User: The target is a DUF3509 domain-containing protein from Pseudomonadaceae.

Target sequence: MAEPLKFTDANTIIKGAFQPMLCAMTAQDQATFNVEVYAPNGTALLQRRIARVDLLDNSLLEAFICDSRARIERATHERLDWQVRYTRAS

Starting antibody Fv, with heavy (HC) and light (LC) chains each numbered sequentially: VH: QVELVQSGAEVKKPGESLKISCKGSGYTFTDHFLGWVRQAPGKGLEWMGEIRPLSGYAEYSPSFQGQVTISADKSISTAYLQWSSLKASDTAMYYCARIKSGGHYFDYWGQGTLVTVSS VL: DIALTQPASVSGSPGQSITISCTGTSSGDISNNYVSWYQQHPGKAPKLMIYEDSKRPSGVSNRFSGSKSGNTASLTISGLQAEDEADYYCSSFFQVILIWVFGGGTKLTVL

A model of the two together, with the target as the first chain:
């Protein structure tokens, strides 16, 4: 088992993961968070939830980010040039 | 010249399978999403789903989820719409249409494929 | 229920202007979504006439114009001609839920 991320590190990772798009993460409850991504003009592109246990697992967090990026590209109908790269991006 | 060319008209019986095609030319096929739109005789346009040919990922209208399969073979710039078991209510004109990269509109349309399903 | 409502038919005489409306339902609000318009002659594929609410593709006559105010988009055809007789559809993409919707269509008759 890989060691969990610190919450402050995971929070920094996910909030920066969608640049140049804007990302907000807010608690839904003690076990889940809402993740919202907006275009720079404020247009909503994504609304998803992530479990706390997934957020704090580096592999599951990366998978969530990559899947969310693919979903945003479906919303925009274009290939986006994400500022942070992941080797597992599909 | 951007062009979408669809396979020819089909006459089928209920329960038969069918796969129709849409070949894109005049553009980089993997740069654009492709949609499938149904038009029953004398009726309006209905969105069925779209595909990203680059990844092969398809998104479906809730009305058509589980009813059809959308796929693509990017090596031959071709998208497909497929039924495992046709119904008489599948009688319609079927269009493929290109979704402009970065856009929310269908900029080029295929000529249509008429599918007739009758016993 | 996410839908776009259009009048079933409109008519006008040659040389007049006509407007076709496209209104989102309460769950299909288009105020912040782009609208596109398509012309379809009988037996033919649809053709893009307006995109992003008001833009014309190359090759589309400037007699066609689009606008949007709140939850209602409008297609206006000025200087009406016999060849404008066709069906017209609006469409929008709801990007968070990844759903396209077409309006029910409007038959334009040129008298």
């Amino acid at each position: 088992m890989a060691e969990p991320l610190k919450f402050t590190d995971a929070n920094t990772i996910i909030k920066g993961a969608f640049q140049p798009m804007l990302c907000a993460m807010t608690a839904q409850d003690q076990a889940t968070f809402n993740v919202e991504v907006y275009a720079p003009n404020g247009t909503a592109l994504l609304q998803r939830r992530i479990a706390r246990v997934d957020l704090l697992d580096n592999s599951l967090l990366e998978a969530f980010i990559c899947d969310s990026r693919a979903r945003i590209e479906r919303a925009t109908h274009e290939r986006l040039d994400w500022q942070v790269r992941y080797t597992r991006a599909s | 010249q951007v062009e979408l060319v669809q396979s020819g008209a089909e006459v089928k019986k209920p329960g038969e399978s069918l796969k129709i095609s849409c070949k894109g030319s005049g553009y980089t096929f993997t740069d654009h999403f492709l949609g499938w739109v149904r038009q029953a005789p004398g009726k309006g346009l209905e969105w069925m789903g779209e595909i990203r040919p680059l990844s092969g990922y398809a998104e479906y209208s809730p009305s058509f989820q589980g009813q059809v399969t959308i796929s693509a073979d990017k090596s031959i710039s071709t998208a497909y719409l497929q039924w495992s078991s046709l119904k008489a209510s599948d009688t319609a004109m079927y269009y493929c249409a290109r979704i402009k990269s970065g856009g929310h509109y269908f900029d080029y349309w295929g000529q249509g494929t008429l599918v007739t399903v009758s016993s | 229920d996410i839908a776009l409502t259009q009048p079933a038919s409109v008519s006008g005489s040659p040389g007049q202007s006509i407007t076709i409306s496209c209104t989102g339902t309460s769950s299909g609000d288009i105020s912040n979504n782009y609208v596109s318009w398509y012309q379809q002659h009988p037996g033919k594929a649809p053709k893009l006439m307006i995109y992003e609410d008001s833009k014309r593709p190359s090759g589309v006559s400037n007699r066609f114009s689009g606008s949007k105010s709140g939850n209602t988009a409008s297609l206006t055809i000025s200087g009406l001609q016999a060849e404008d007789e066709a069906d017209y559809y609006c469409s929008s993409f709801f990007q968070v839920i990844l759903i396209w919707v077409f309006g029910g269509g409007t038959k334009l008759t040129v008298l």

Reply: All structures and binding changes here are computed predictions, not measurements.

User: Would you expect LC Q95F to loosen this binder's hold on the target?

Reply: Yes, the predicted hold is much looser. LC Q95, in CDR-L3, rests against target A75. With phenylalanine there, no reliable binding arrangement emerges, perhaps because the rigid, nonpolar ring fits poorly.

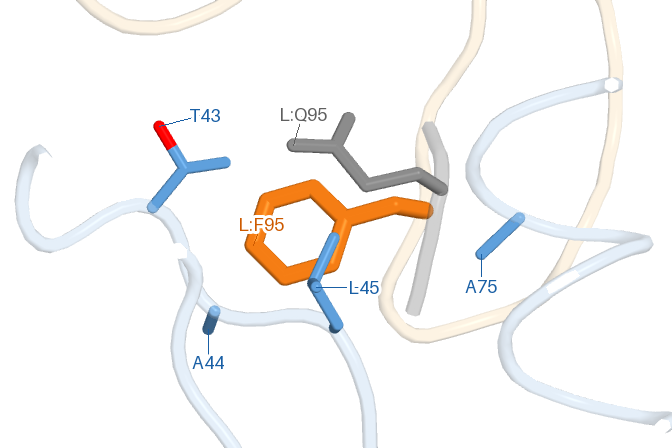
LC Q95F near target T43, A44 and A75, with the old side chain gray, the new one orange and target residues blue. Each close-up shows one of several predicted models, with close polar atoms joined by dashes; the text follows the consensus of the predictions, so the two can differ.

User: Is the interaction likely to be reinforced by LC L98N?

Reply: No, it is likely to be badly undermined. This CDR-L3 leucine lies against R71, R74 and A75 on the target's helix. Polar asparagine probably cannot replace that greasy surface, and the mutant's placement is uncertain.

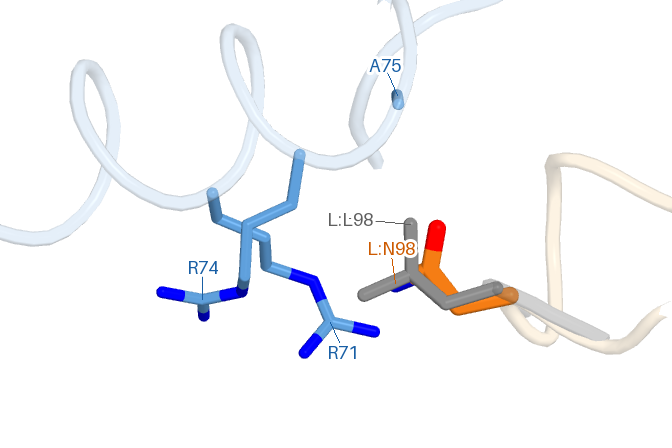
LC L98N beside target R71, R74 and A75.

User: Rate HC G102L as a change to binding.

Reply: Very harmful, most likely. HC G102, in CDR-H3, hydrogen-bonds backbone to backbone with target H77. The mutant has no dependable pose, possibly because the loop needs glycine's flexibility or small size to approach so closely.

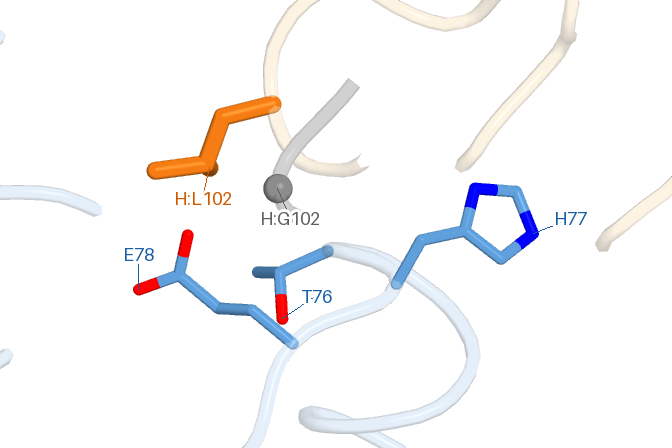
HC G102L near target T76, H77 and E78.

User: Would HC G102Y weaken the grip?

Reply: Yes, the modelled grip weakens sharply. Tyrosine also leaves the binder without a convincing position. Its ring and hydroxyl apparently cannot compensate for adding bulk where the backbone meets target H77.

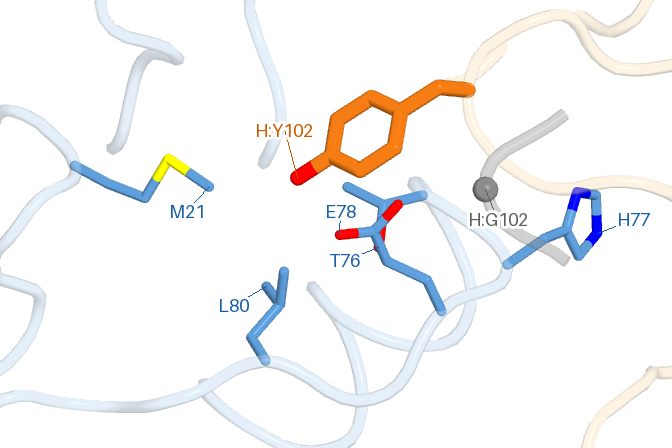
HC G102Y among target M21, T76, H77 and E78.

User: Is HC F33G likely to strengthen the interaction?

Reply: No, a large loss is predicted. The CDR-H1 ring presses against target R74 and H77. Glycine removes it entirely, presumably leaving a gap, though the mutant's contacts cannot be trusted.

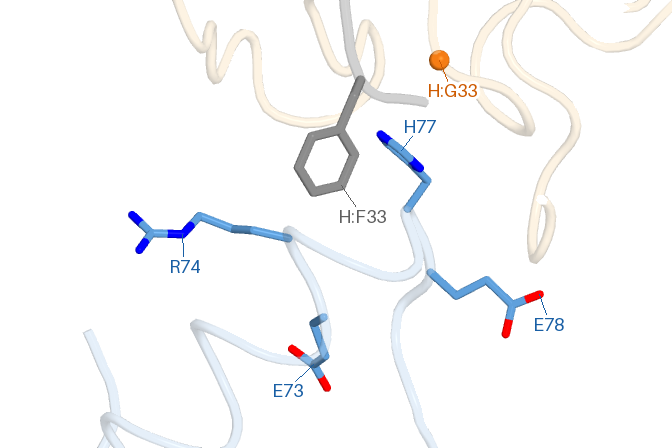
HC F33G near target R74 and H77.

User: How does LC Q95L rate?

Reply: Harmful, most likely, though less so than phenylalanine. Leucine replaces the glutamine against target A75, and the pose becomes doubtful. Both results suggest that large hydrophobic groups suit this position poorly.

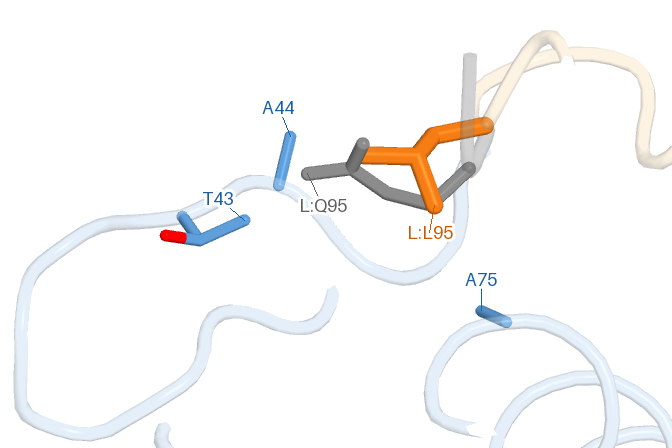
LC Q95L beside target T43, A44 and A75.

User: Would you expect a looser hold with LC F93N?

Reply: Yes, far looser in the prediction. LC F93, in CDR-L3, covers target A75 and H77. Asparagine yields no settled complex, plausibly because a small amide cannot supply the ring's broad face.

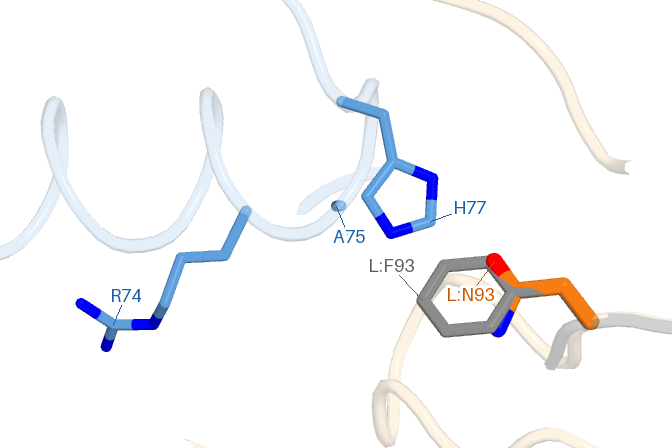
LC F93N near target R74, A75 and H77.

User: Are HC G102S and LC F93G together likely to reinforce binding?

Reply: No, they are expected to undermine it severely. One swap alters the glycine bonded to target H77, and the other removes the ring against target A75 and H77. The resulting geometry is unclear, as is each swap's share of the loss.

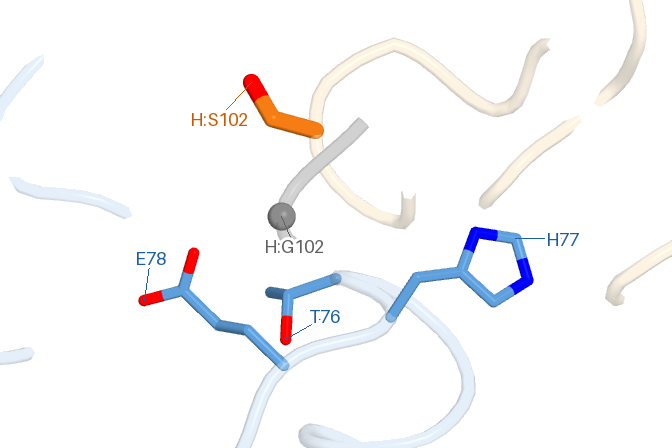
HC G102S near target T76, H77 and E78.

User: Rate HC I99F.

Reply: Detrimental, most likely. This CDR-H3 isoleucine is among several side chains surrounding target H77. Phenylalanine may overcrowd them, but the mutant is not placed reliably enough to tell.

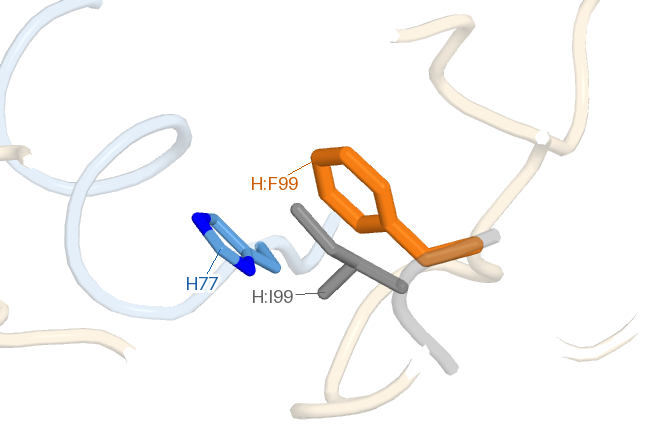
HC I99F beside target H77.

User: Would HC G103S with LC F93Q loosen the hold?

Reply: Yes, the computed hold drops steeply, with no trustworthy pose. The backbone of HC G103, in CDR-H3, hydrogen-bonds to target H77, which LC F93 also touches. Losing that ring could be enough, given LC F93N, so the serine's own effect is unknown.

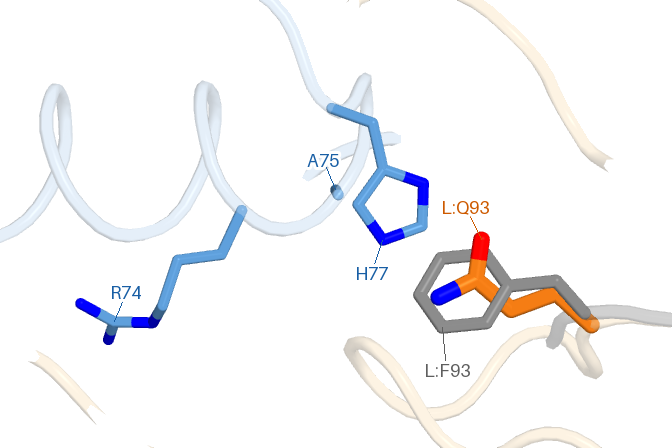
LC F93Q beside target R74, A75 and H77.

User: Is the interaction likely to be reinforced by HC Y57D?

Reply: Yes, it is predicted to be reinforced. The CDR-H2 tyrosine leans on target R74, whereas aspartate forms a salt bridge with it, as HC E59 does. Matching the arginine's positive charge seems worth more than aromatic packing. This mutant replaces the starting design as the current lead.

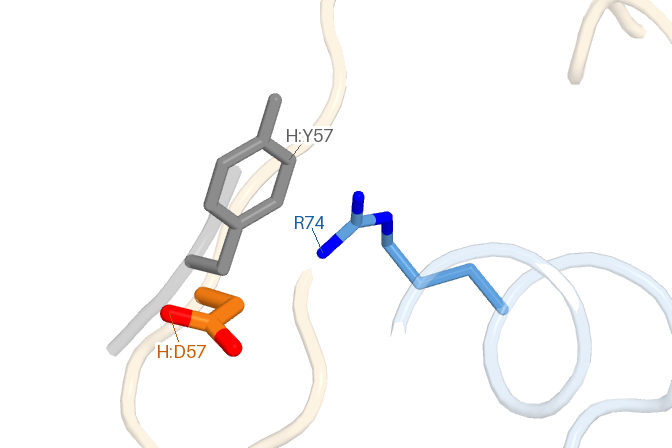
HC Y57D next to target R74.

User: How would you rate LC Q95T on the current lead?

Reply: Beneficial, most likely. In the current lead, LC Q95 touches target A75 and hydrogen-bonds to the backbone of target A44. Threonine keeps that bond and nestles against target T43 instead, while LC L98 picks up contact with target R71. A compact polar residue appears to fit this target loop well. The current lead now carries HC Y57D and LC Q95T.

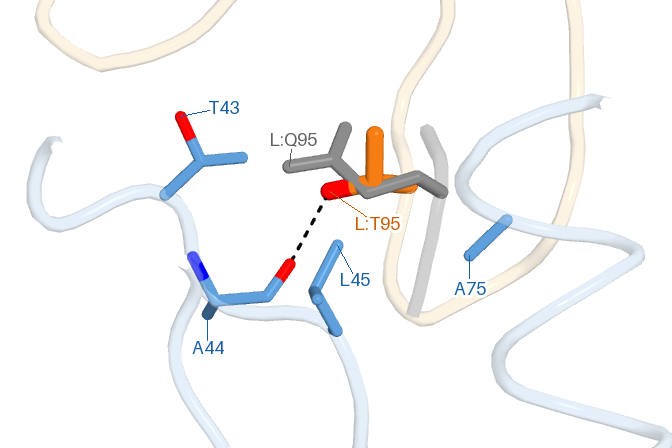
LC Q95T near target T43, A44 and A75.

User: Would you expect HC D57I plus HC G102K to weaken its grip?

Reply: Yes, the predicted grip is far weaker. Isoleucine gives up the salt bridge to target R74 and finds no consistent partner. Lysine only grazes target E78, and both HC 102 and HC G103 lose their backbone bonds to target H77. New contacts from HC S101 to target H77 and E78 apparently do not compensate. Both swaps could contribute to the loss.

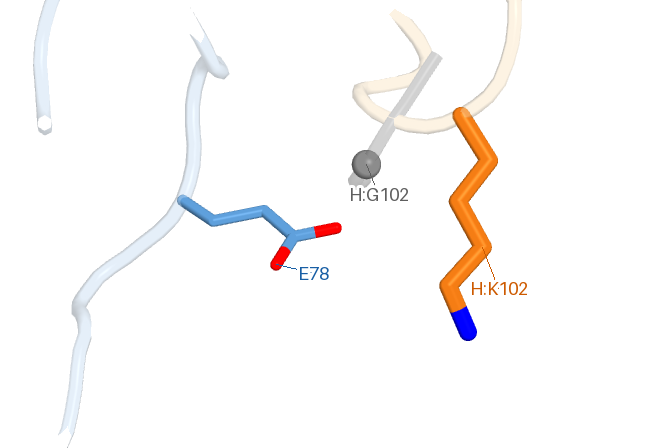
HC G102K near target E78.

User: Is LC V96F likely to strengthen the interaction?

Reply: No, it is expected to weaken it greatly. This CDR-L3 valine sits against target A44 and Q47, and its backbone hydrogen-bonds to target R71. Phenylalanine touches target A44, L45 and L46, but that bond disappears, as does the packing of LC T95 against target T43. The larger ring may push the binder's loop out of position.

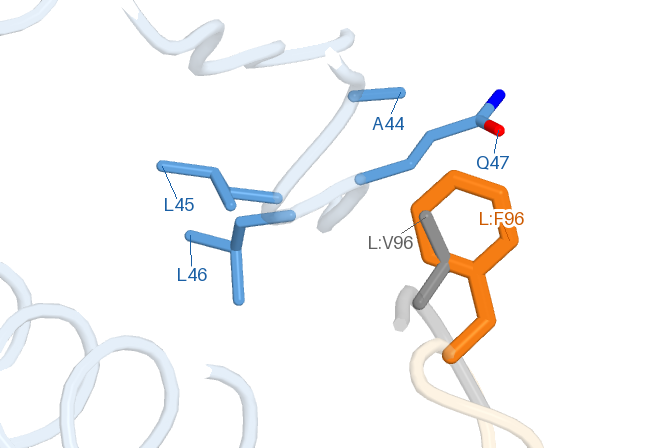
LC V96F beside target A44, L45, L46 and Q47.

User: Rate LC F93Y combined with LC W100F.

Reply: Harmful, most likely. Both CDR-L3 rings still meet target H77, and tyrosine adds a hydrogen bond to the backbone of target R74. LC N32 also gains a bond to target T43, but LC V96 and L98 lose their contacts with target R71. Those losses may outweigh the new bonds, though neither swap can be singled out.

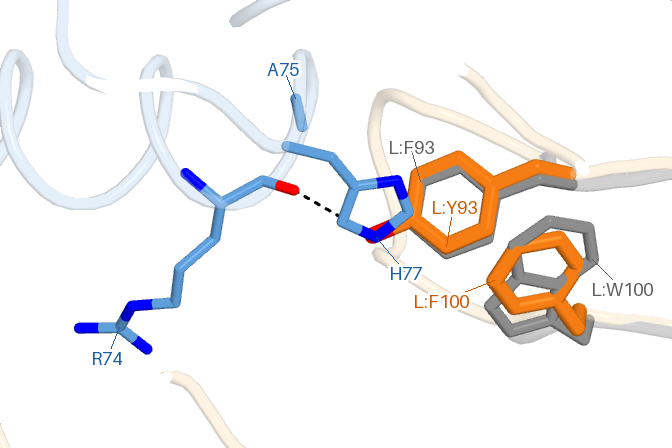
LC F93Y and LC W100F around target R74, A75 and H77.

User: Would HC F33Y with HC L54E loosen the hold?

Reply: No, the modelled hold tightens. HC L54, in CDR-H2, hardly reaches target R79, whereas glutamate forms a salt bridge with it. HC R52 now lies against that arginine too, and the acid may ease their like-charge repulsion. HC Y33 keeps contact with target H77 but not R74. The salt bridge is a plausible cause, but neither swap appears alone. Both join the current lead.

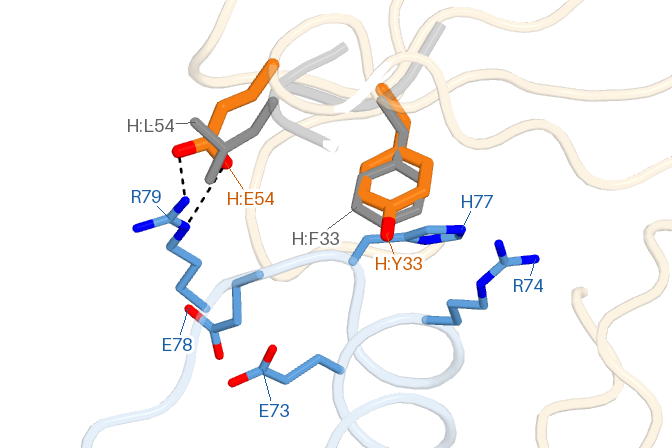
HC F33Y and HC L54E near target R74, H77 and R79.

User: Which design comes out best overall?

Reply: The one carrying HC F33Y, HC L54E, HC Y57D and LC Q95T. Its predicted binding is far better than the starting design's, with moderate confidence in the modelled interface.

Its sequence: VH: QVELVQSGAEVKKPGESLKISCKGSGYTFTDHYLGWVRQAPGKGLEWMGEIRPESGDAEYSPSFQGQVTISADKSISTAYLQWSSLKASDTAMYYCARIKSGGHYFDYWGQGTLVTVSS VL: DIALTQPASVSGSPGQSITISCTGTSSGDISNNYVSWYQQHPGKAPKLMIYEDSKRPSGVSNRFSGSKSGNTASLTISGLQAEDEADYYCSSFFTVILIWVFGGGTKLTVL

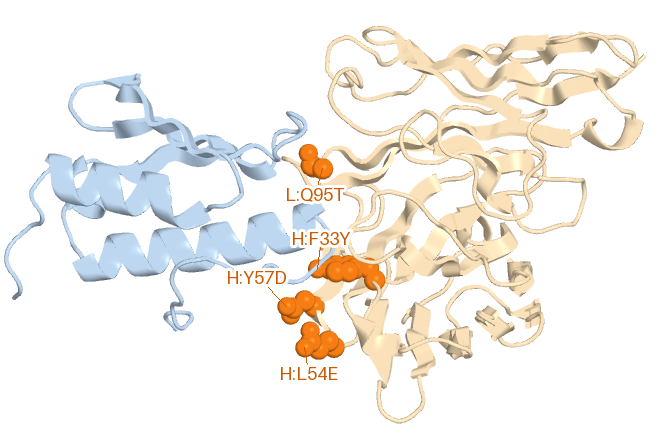
The whole final complex, with the target pale blue, the binder pale orange and side chains that differ from the start as orange spheres.

User: What does this target want from a binder?

Reply: The predictions favor enclosing target H77 with aromatic rings at HC 33, LC 93 and LC 100 and isoleucine at HC 99, supported by hydrogen bonds from HC E50 and the backbones of HC G102 and G103. They also favor complementary charges in CDR-H2: acids at HC 57 and 59 for target R74, probably another at HC 54 for target R79, and HC R52 opposite target E73.

In CDR-L3, they favor a small polar residue at LC 95 by target T43 and A44, valine at LC 96 with its backbone bonded to target R71, and leucine at LC 98 against the helix. They argue against adding bulk at HC 99, HC 102 or LC 96, placing large hydrophobic groups at LC 95, and stripping the nonpolar surface from HC 33, LC 93 or LC 98.